The starting design was a 66-residue minibinder directed at a bacterial acyl dehydratase. Binding effects described here were calculated, as were the structures, and none was measured.

Target sequence: MVGKAGEPRTAATPISAARIQLFAAMVRDGNRSYWDAEFARQRWGGLLAPPALLMGWLVPPPWQPGGRPPTASLALRVPLPGTTFINAANVVEFLHPILEGDRLTAIEELVSVSPEKRTRLGAGHFVETLETYRRQDGAVVAMSRNTLFRFTPESLP

Starting design: DDFDEFLEFFSEEARDLIRQLRRIGEEFQKKHSKSFRFKFEVKSKNGFNAEEIQELFDEFLSHFLR

Computed backbone of the complex, before any changes:
Amino acid sequence: MVGKAGEPRTAATPISAARIQLFAAMVRDGNRSYWDAEFARQRWGGLLAPPALLMGWLVPPPWQPGGRPPTASLALRVPLPGTTFINAANVVEFLHPILEGDRLTAIEELVSVSPEKRTRLGAGHFVETLETYRRQDGAVVAMSRNTLFRFTPESLP
Amino acid sequence: DDFDEFLEFFSEEARDLIRQLRRIGEEFQKKHSKSFRFKFEVKSKNGFNAEEIQELFDEFLSHFLR
Repeated sequence: MVGKAGEPRTAATPISAARIQLFAAMVRDGNRSYWDAEFARQRWGGLLAPPALLMGWLVPPPWQPGGRPPTASLALRVPLPGTTFINAANVVEFLHPILEGDRLTAIEELVSVSPEKRTRLGAGHFVETLETYRRQDGAVVAMSRNTLFRFTPESLP
Repeated sequence: DDFDEFLEFFSEEARDLIRQLRRIGEEFQKKHSKSFRFKFEVKSKNGFNAEEIQELFDEFLSHFLR
């Protein structure tokens, strides 16, 4: 499975000012790039998506006609015995600004699966994935490297 | 500051993540480059993924709309 890519996932909606500003409000971020459309247009070409919200743009609505699409990472689809997981680390890197009106598509690749490791959480495997985000014109705008530990909790009933 | 009081509406887990996200925004605001390059890391014992971001929004909206 290492080196395999998952199905492309495209955001259900374009990036909206409402969601940009809801996120900025939640973290109390007053950056004019999120709040002042004219400033943002002059600086970036449009209202800016906060970098920390990257992964949130791909979350499908809780319900939609035809059902909610699956969202499980390739890391959870690797055939491993662990029934539980934690995310150990996530590193995100941006190459271009992402703006209101952009529609993102992400493709995830399985980078590595460790041998079994024994930790205080139990025995398991570290799984590394790389998710590449592209805007509607195909340009790569960001990459997210995630490390997830799949394991069976030591104290299950 | 009233930000700490605001955070009391959130679970302890969510508070930690919100603080990290705010720090990322503060680091981003310090950038002055004409070419967009930005990198950040989130470390979370409970996980950080798309579903956790949605859970933060849900928790925030439940308090905002009361």

The binder's strand lay alongside a target strand, with Phe38, Phe40 and Val42 forming backbone hydrogen bonds to target Phe94, Val92 and Asn90. Just before it, binder Phe36 nestled among target Trp44, Phe94, His96 and Pro97. The binder's third helix laid Phe57 and Phe60 against the target helix bearing Leu22 and Met26, while its first and second helices reached target Arg28 and Val27. Each candidate was built from, and compared with, the parent, meaning the best design so far.

The first candidate combined R22Q, K39G and F60I and was predicted to be very damaging. It could not be placed reliably on the target. In the parent, Lys39 had rested on target Val91 and Glu93, Phe60 had covered target Leu22, Ala25 and Met26, and Arg22 had only grazed the surface. Glycine removes a side chain and tends to destabilize strands, so it was a plausible culprit, though not a proven one.

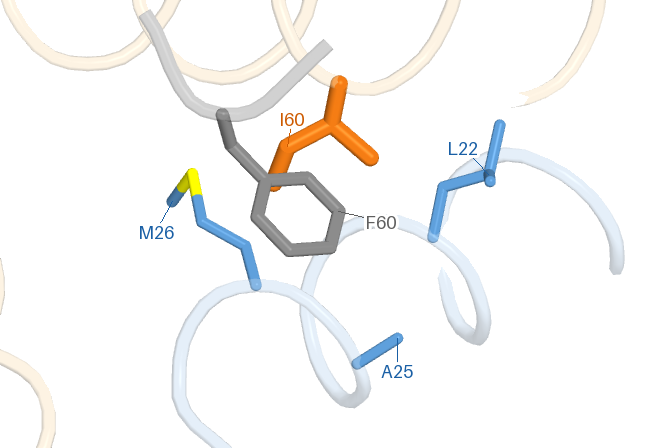
F60I beside target Leu22, Ala25 and Met26, with the old side chain gray, the new one orange and target residues blue. In every panel, a dashed line is a polar contact in that particular model; some don't hold up in repeat predictions, and the text doesn't count them.

F6Y with E41M was predicted to boost binding greatly. In the first helix, Tyr6 kept phenylalanine's contact with target Arg28 and added both contact with Met26 and a hydrogen bond to its backbone, something a hydroxyl makes possible. On the strand, Met41 touched target Val91 as glutamate had, perhaps as a better nonpolar match. Binder Arg22 also gained hydrogen bonds to the backbone of target Val27 and Arg28. The substitutions shared the credit, and this candidate became the parent.

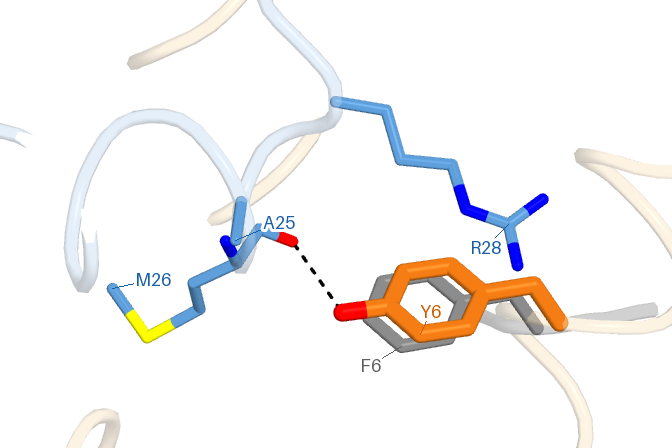
F6Y with target Ala25, Met26 and Arg28.

L21F and Q54E together were predicted to be tolerated, ranking about level with the parent. Phe21, in the second helix, reached target Ala52 as well as Phe23 and Val27, and Glu54 turned a hydrogen bond with target Arg19 into a salt bridge. Binder Arg22 lost its hydrogen bonds to the target backbone, however, which may have offset those gains. The parent was kept.

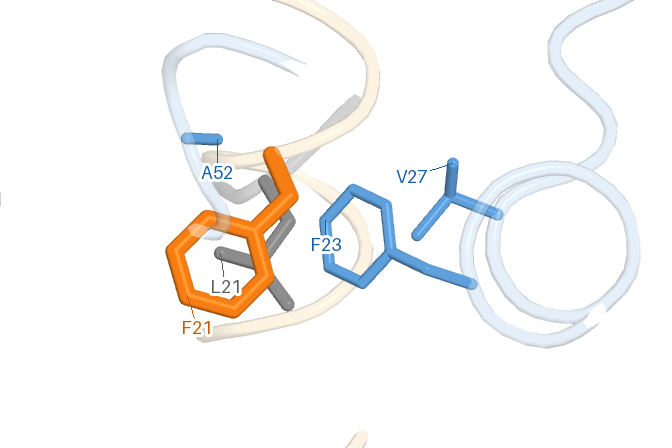
L21F with target Phe23, Val27 and Ala52.

A candidate carrying F40H, A50Q and I53A ranked far worse and yielded no trustworthy model of the complex. Phe40 had sat against target Ala52, Val92 and Phe94, while Ala50 and Ile53 had flanked target Met55. Adding polarity and removing bulk at these nonpolar patches probably suited them poorly.

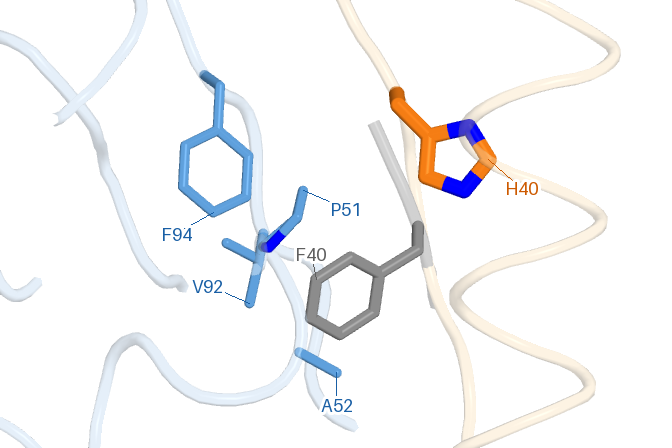
F40H, laid onto the earlier design's pose, with target Pro51, Ala52, Val92 and Phe94.

F57Y, F60L and L61M, all in the third helix, were predicted to diminish binding sharply. Phe57 had touched target Arg19, Leu22, Phe23, Met26 and Leu53, but tyrosine retained only Leu53. Leu60 held only target Leu22, and Met61 lost its steady contact with that residue. The largely nonpolar pocket around position 57 may have had no place for a hydroxyl, though the other substitutions could also have loosened the helix's fit.

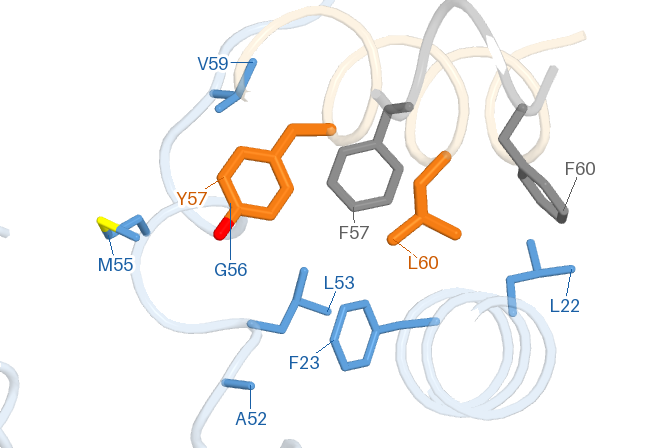
F57Y and F60L, with the old binder laid onto the new pose, near target Leu22, Phe23, Leu53 and Met55.

With F40S and F48T, the design was expected to be a much weaker binder. Ser40 lost the nonpolar contacts of phenylalanine and the backbone pairing with target Val92. In the following loop, Thr48 no longer reached target Met55, and the whole binder shifted. Small polar side chains apparently could not fill the space left by the rings.

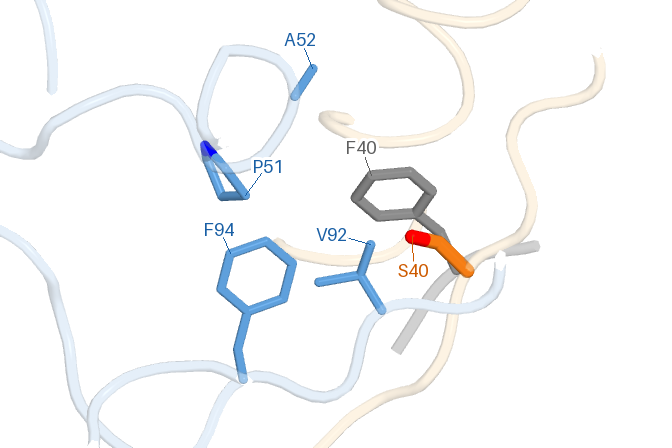
F40S with target Pro51, Ala52, Val92 and Phe94.

The combination of Y6S, F36L and N49D also ranked far worse. Ser6 hydrogen-bonded to target Arg28 but gave up Met26. Leu36 merely brushed target Phe94 and Leu95, leaving the cluster around Trp44 that phenylalanine had occupied. Position 49 stayed peripheral, so the lost aromatic rings were the likelier cause.

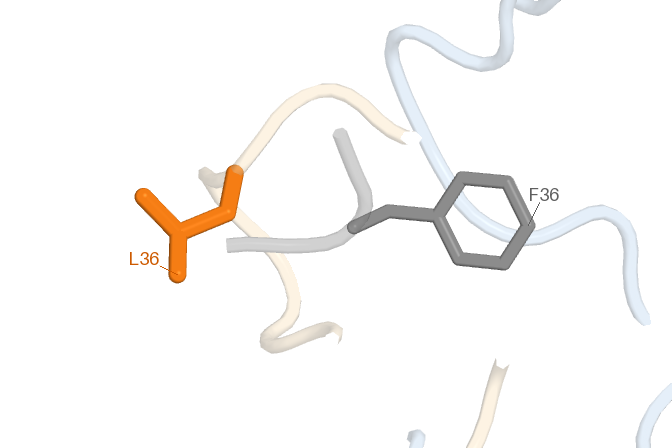
F36L, with the old binder laid onto the new pose.

E51D, L56Y and F57D were predicted to be severely damaging, and no dependable binding arrangement emerged. Aspartate at 57 would put a charge into a mostly hydrophobic pocket. The shorter Asp51 might also miss the salt bridge to target Arg68, and Tyr56 might crowd target Met26, where leucine had fitted.

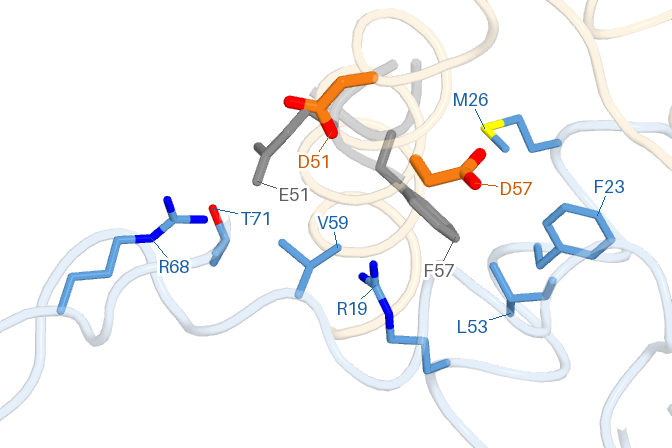
F57D and E51D, laid onto the earlier design's pose, with target residues including Arg19, Phe23, Met26, Leu53 and Arg68.

Pairing L21S with I24M in the second helix was predicted to diminish binding greatly. Ser21 kept target Phe23 but lost Val27. The longer Met24 reached beyond target Ala52 to Pro51 and Phe94, just as binder Phe38 lost those same partners. Methionine may therefore have displaced a neighbor, a reminder that new contacts can come at the expense of existing ones.

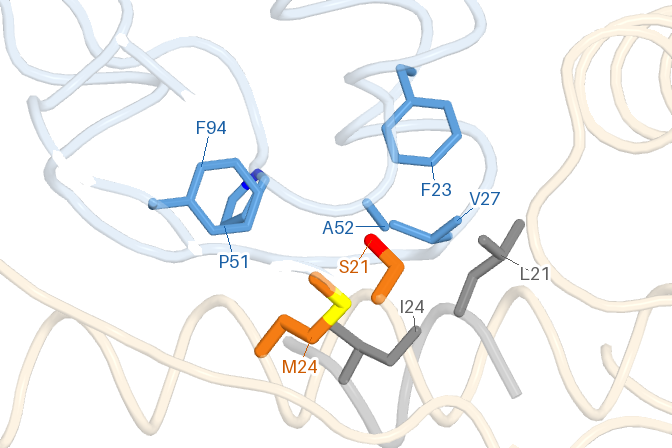
L21S and I24M with target Phe23, Val27, Pro51, Ala52 and Phe94.

Q29N, F40Y and F60Y were predicted to be advantageous. Gln29 had only skimmed target Asp29 and Asn31, whereas the shorter Asn29 hydrogen-bonded to both. Tyr40 preserved the strand pairing and the contacts with target Val92 and Phe94, though not Ala52. Tyr60 stayed on target Leu22 and Met26 while giving up Ala25. The new hydrogen bonds offered a plausible explanation, but no substitution was tested alone. All three were carried forward in the new parent.

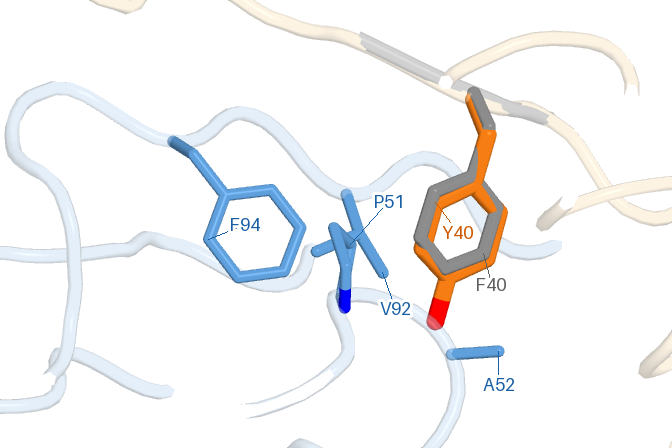
F40Y with target Pro51, Ala52, Val92 and Phe94.

Next came F36G with M41E, which ranked far worse. Glycine left the binder's loop without a steady hold on target Trp44, Leu48, Phe94, His96 and Pro97. Glu41 still touched target Val91, so the missing ring was the more visible loss, although this candidate also undid part of an earlier gain.

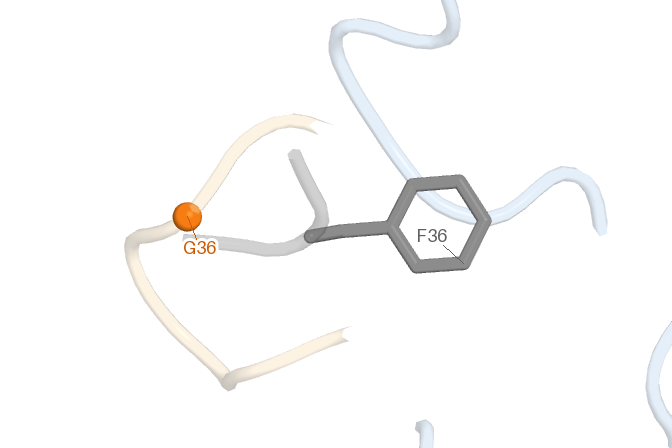
F36G, with the old binder laid onto the new pose.

V42I and I53S were expected to give a much weaker binder. Ile42 maintained the backbone hydrogen bond to target Asn90, but Ser53 lost isoleucine's contact with target Met55. Binder Ile18 and Leu21 also came away from target Val27. As with alanine earlier, a small residue at 53 may have left the third helix poorly supported.

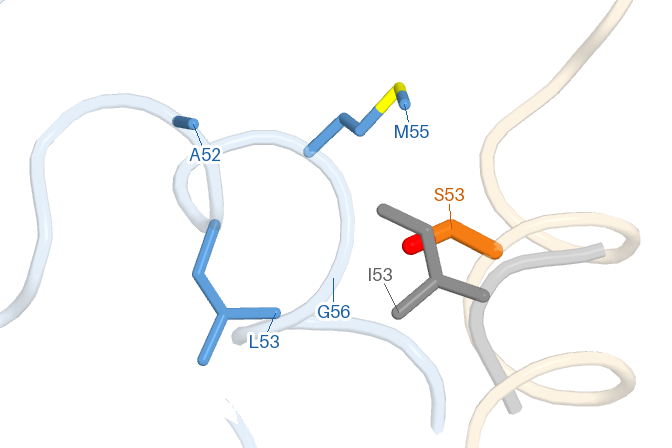
I53S with target Ala52, Leu53, Met55 and Gly56.

The candidate with I24V, F38L and F48L was predicted to suffer a large loss of binding. Each smaller side chain kept its target partners: Ala52 for Val24, Pro51 and Phe94 for Leu38, and Met55 for Leu48. Position 38, however, lost its backbone hydrogen bond to target Phe94, and binder Phe36 lost target Leu48. Staying hydrophobic was seemingly not enough when bulk and strand pairing were reduced.

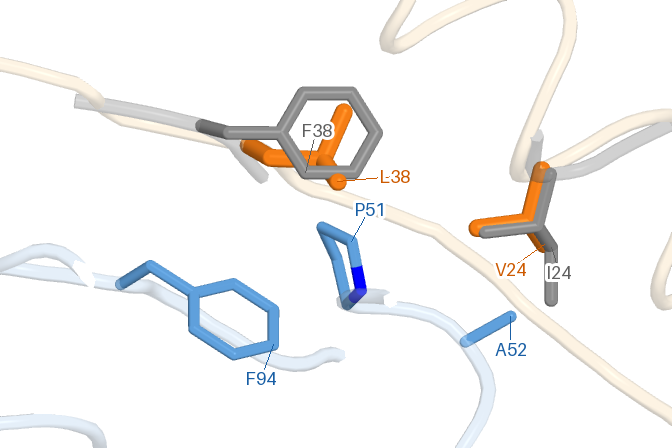
F38L and I24V with target Pro51, Ala52 and Phe94.

F36G returned alongside R37I, and the pair was predicted to be highly damaging. Gly36 again vacated the cluster around target Trp44, while Ile37 forfeited arginine's salt bridge to target Glu93 and most of its contact with Leu95. Every replacement of Phe36 had now accompanied a steep fall, suggesting that its ring anchored this loop.

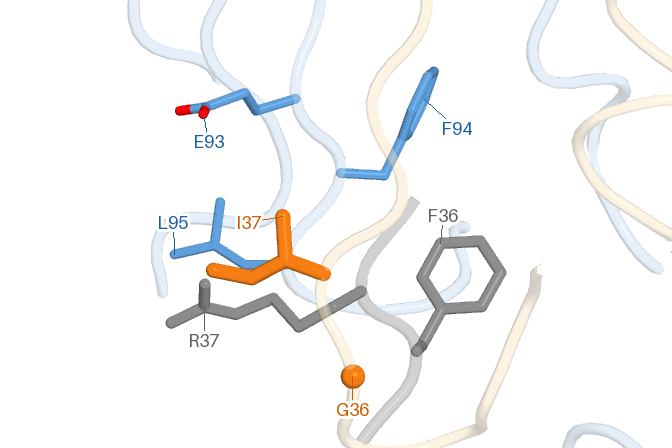
F36G and R37I, with the old binder laid onto the new pose, near target Glu93, Phe94 and Leu95.

D2E, K39R and R66N ranked far worse despite their mostly conservative chemistry. Glu2 formed a salt bridge with target Arg28, Arg39 kept target Val91 but lost Glu93, and position 66 had no steady contact either way. The binder shifted, with Leu21, Phe36 and Phe57 each shedding contact. The local changes did not readily explain so large an effect.

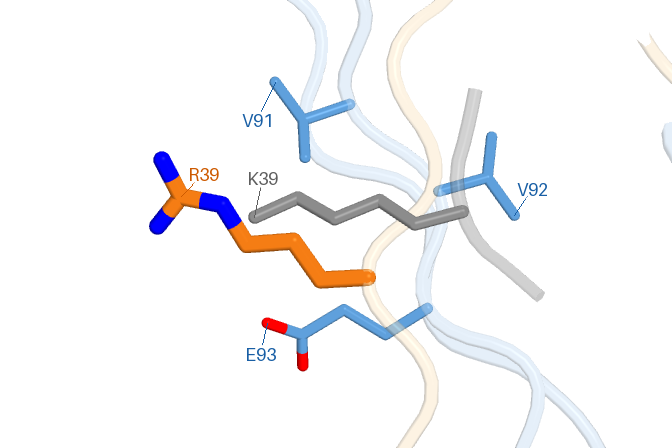
K39R with target Val91, Val92 and Glu93.

M41I with N49S was predicted to diminish binding, plainly though less steeply. Ile41 still met target Val91, and Ser49 remained at the fringe near target Met55. Elsewhere, binder Phe36 lost target Trp44, and binder Arg22 and Asn29 lost hydrogen bonds to target Val27 and Asp29. Contacts at the substituted positions gave no clear reason.

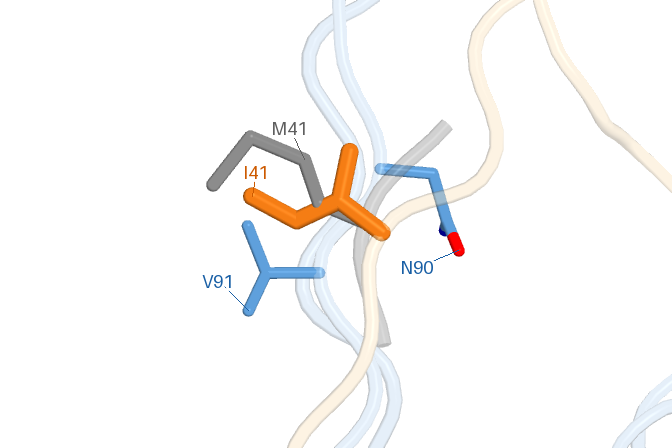
M41I with target Asn90 and Val91.

The best design overall was thus the parent carrying F6Y, Q29N, F40Y, E41M and F60Y. It ranked far better than the starting design, and its interface was modelled with confidence.

Final design: DDFDEYLEFFSEEARDLIRQLRRIGEEFNKKHSKSFRFKYMVKSKNGFNAEEIQELFDEYLSHFLR

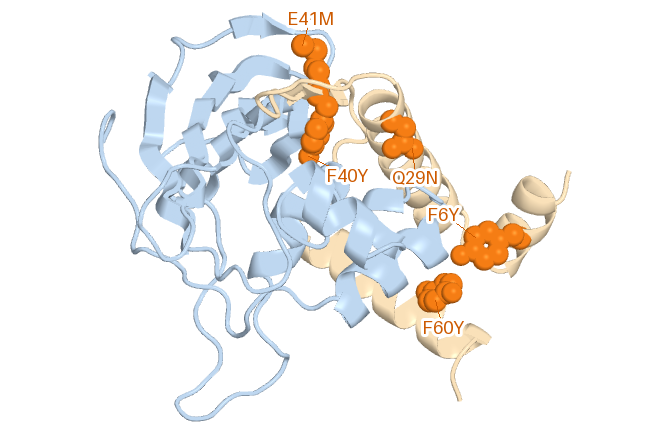
The final complex, with the target pale blue, the binder pale orange and side chains that differ from the start as orange spheres.

For this target, the predictions favored a binder strand paired with the target from Ala88 to Phe94 and supported by large hydrophobic side chains. These were Phe36 near target Trp44, Phe38 and an aromatic residue at 40 against target Phe94, Phe48 and Ile53 on target Met55, and Phe57 beside target Phe23 and Leu53. Tyrosine was accommodated at 40 and 60, and Met41 was the preferred partner for target Val91.

Around that core, the predictions favored well-placed polar groups: Tyr6 and Arg22 at the backbone of target Met26 to Arg28, Asn29 at target Asp29 and Asn31, Arg37 at target Glu93, and Glu51 at target Arg68. They argued against shrinking the hydrophobic anchors, putting small polar residues at 21, 40, 48 or 53, or adding a charge or hydroxyl at 57. Because substitutions always came in groups, these preferences remained inferences about each position.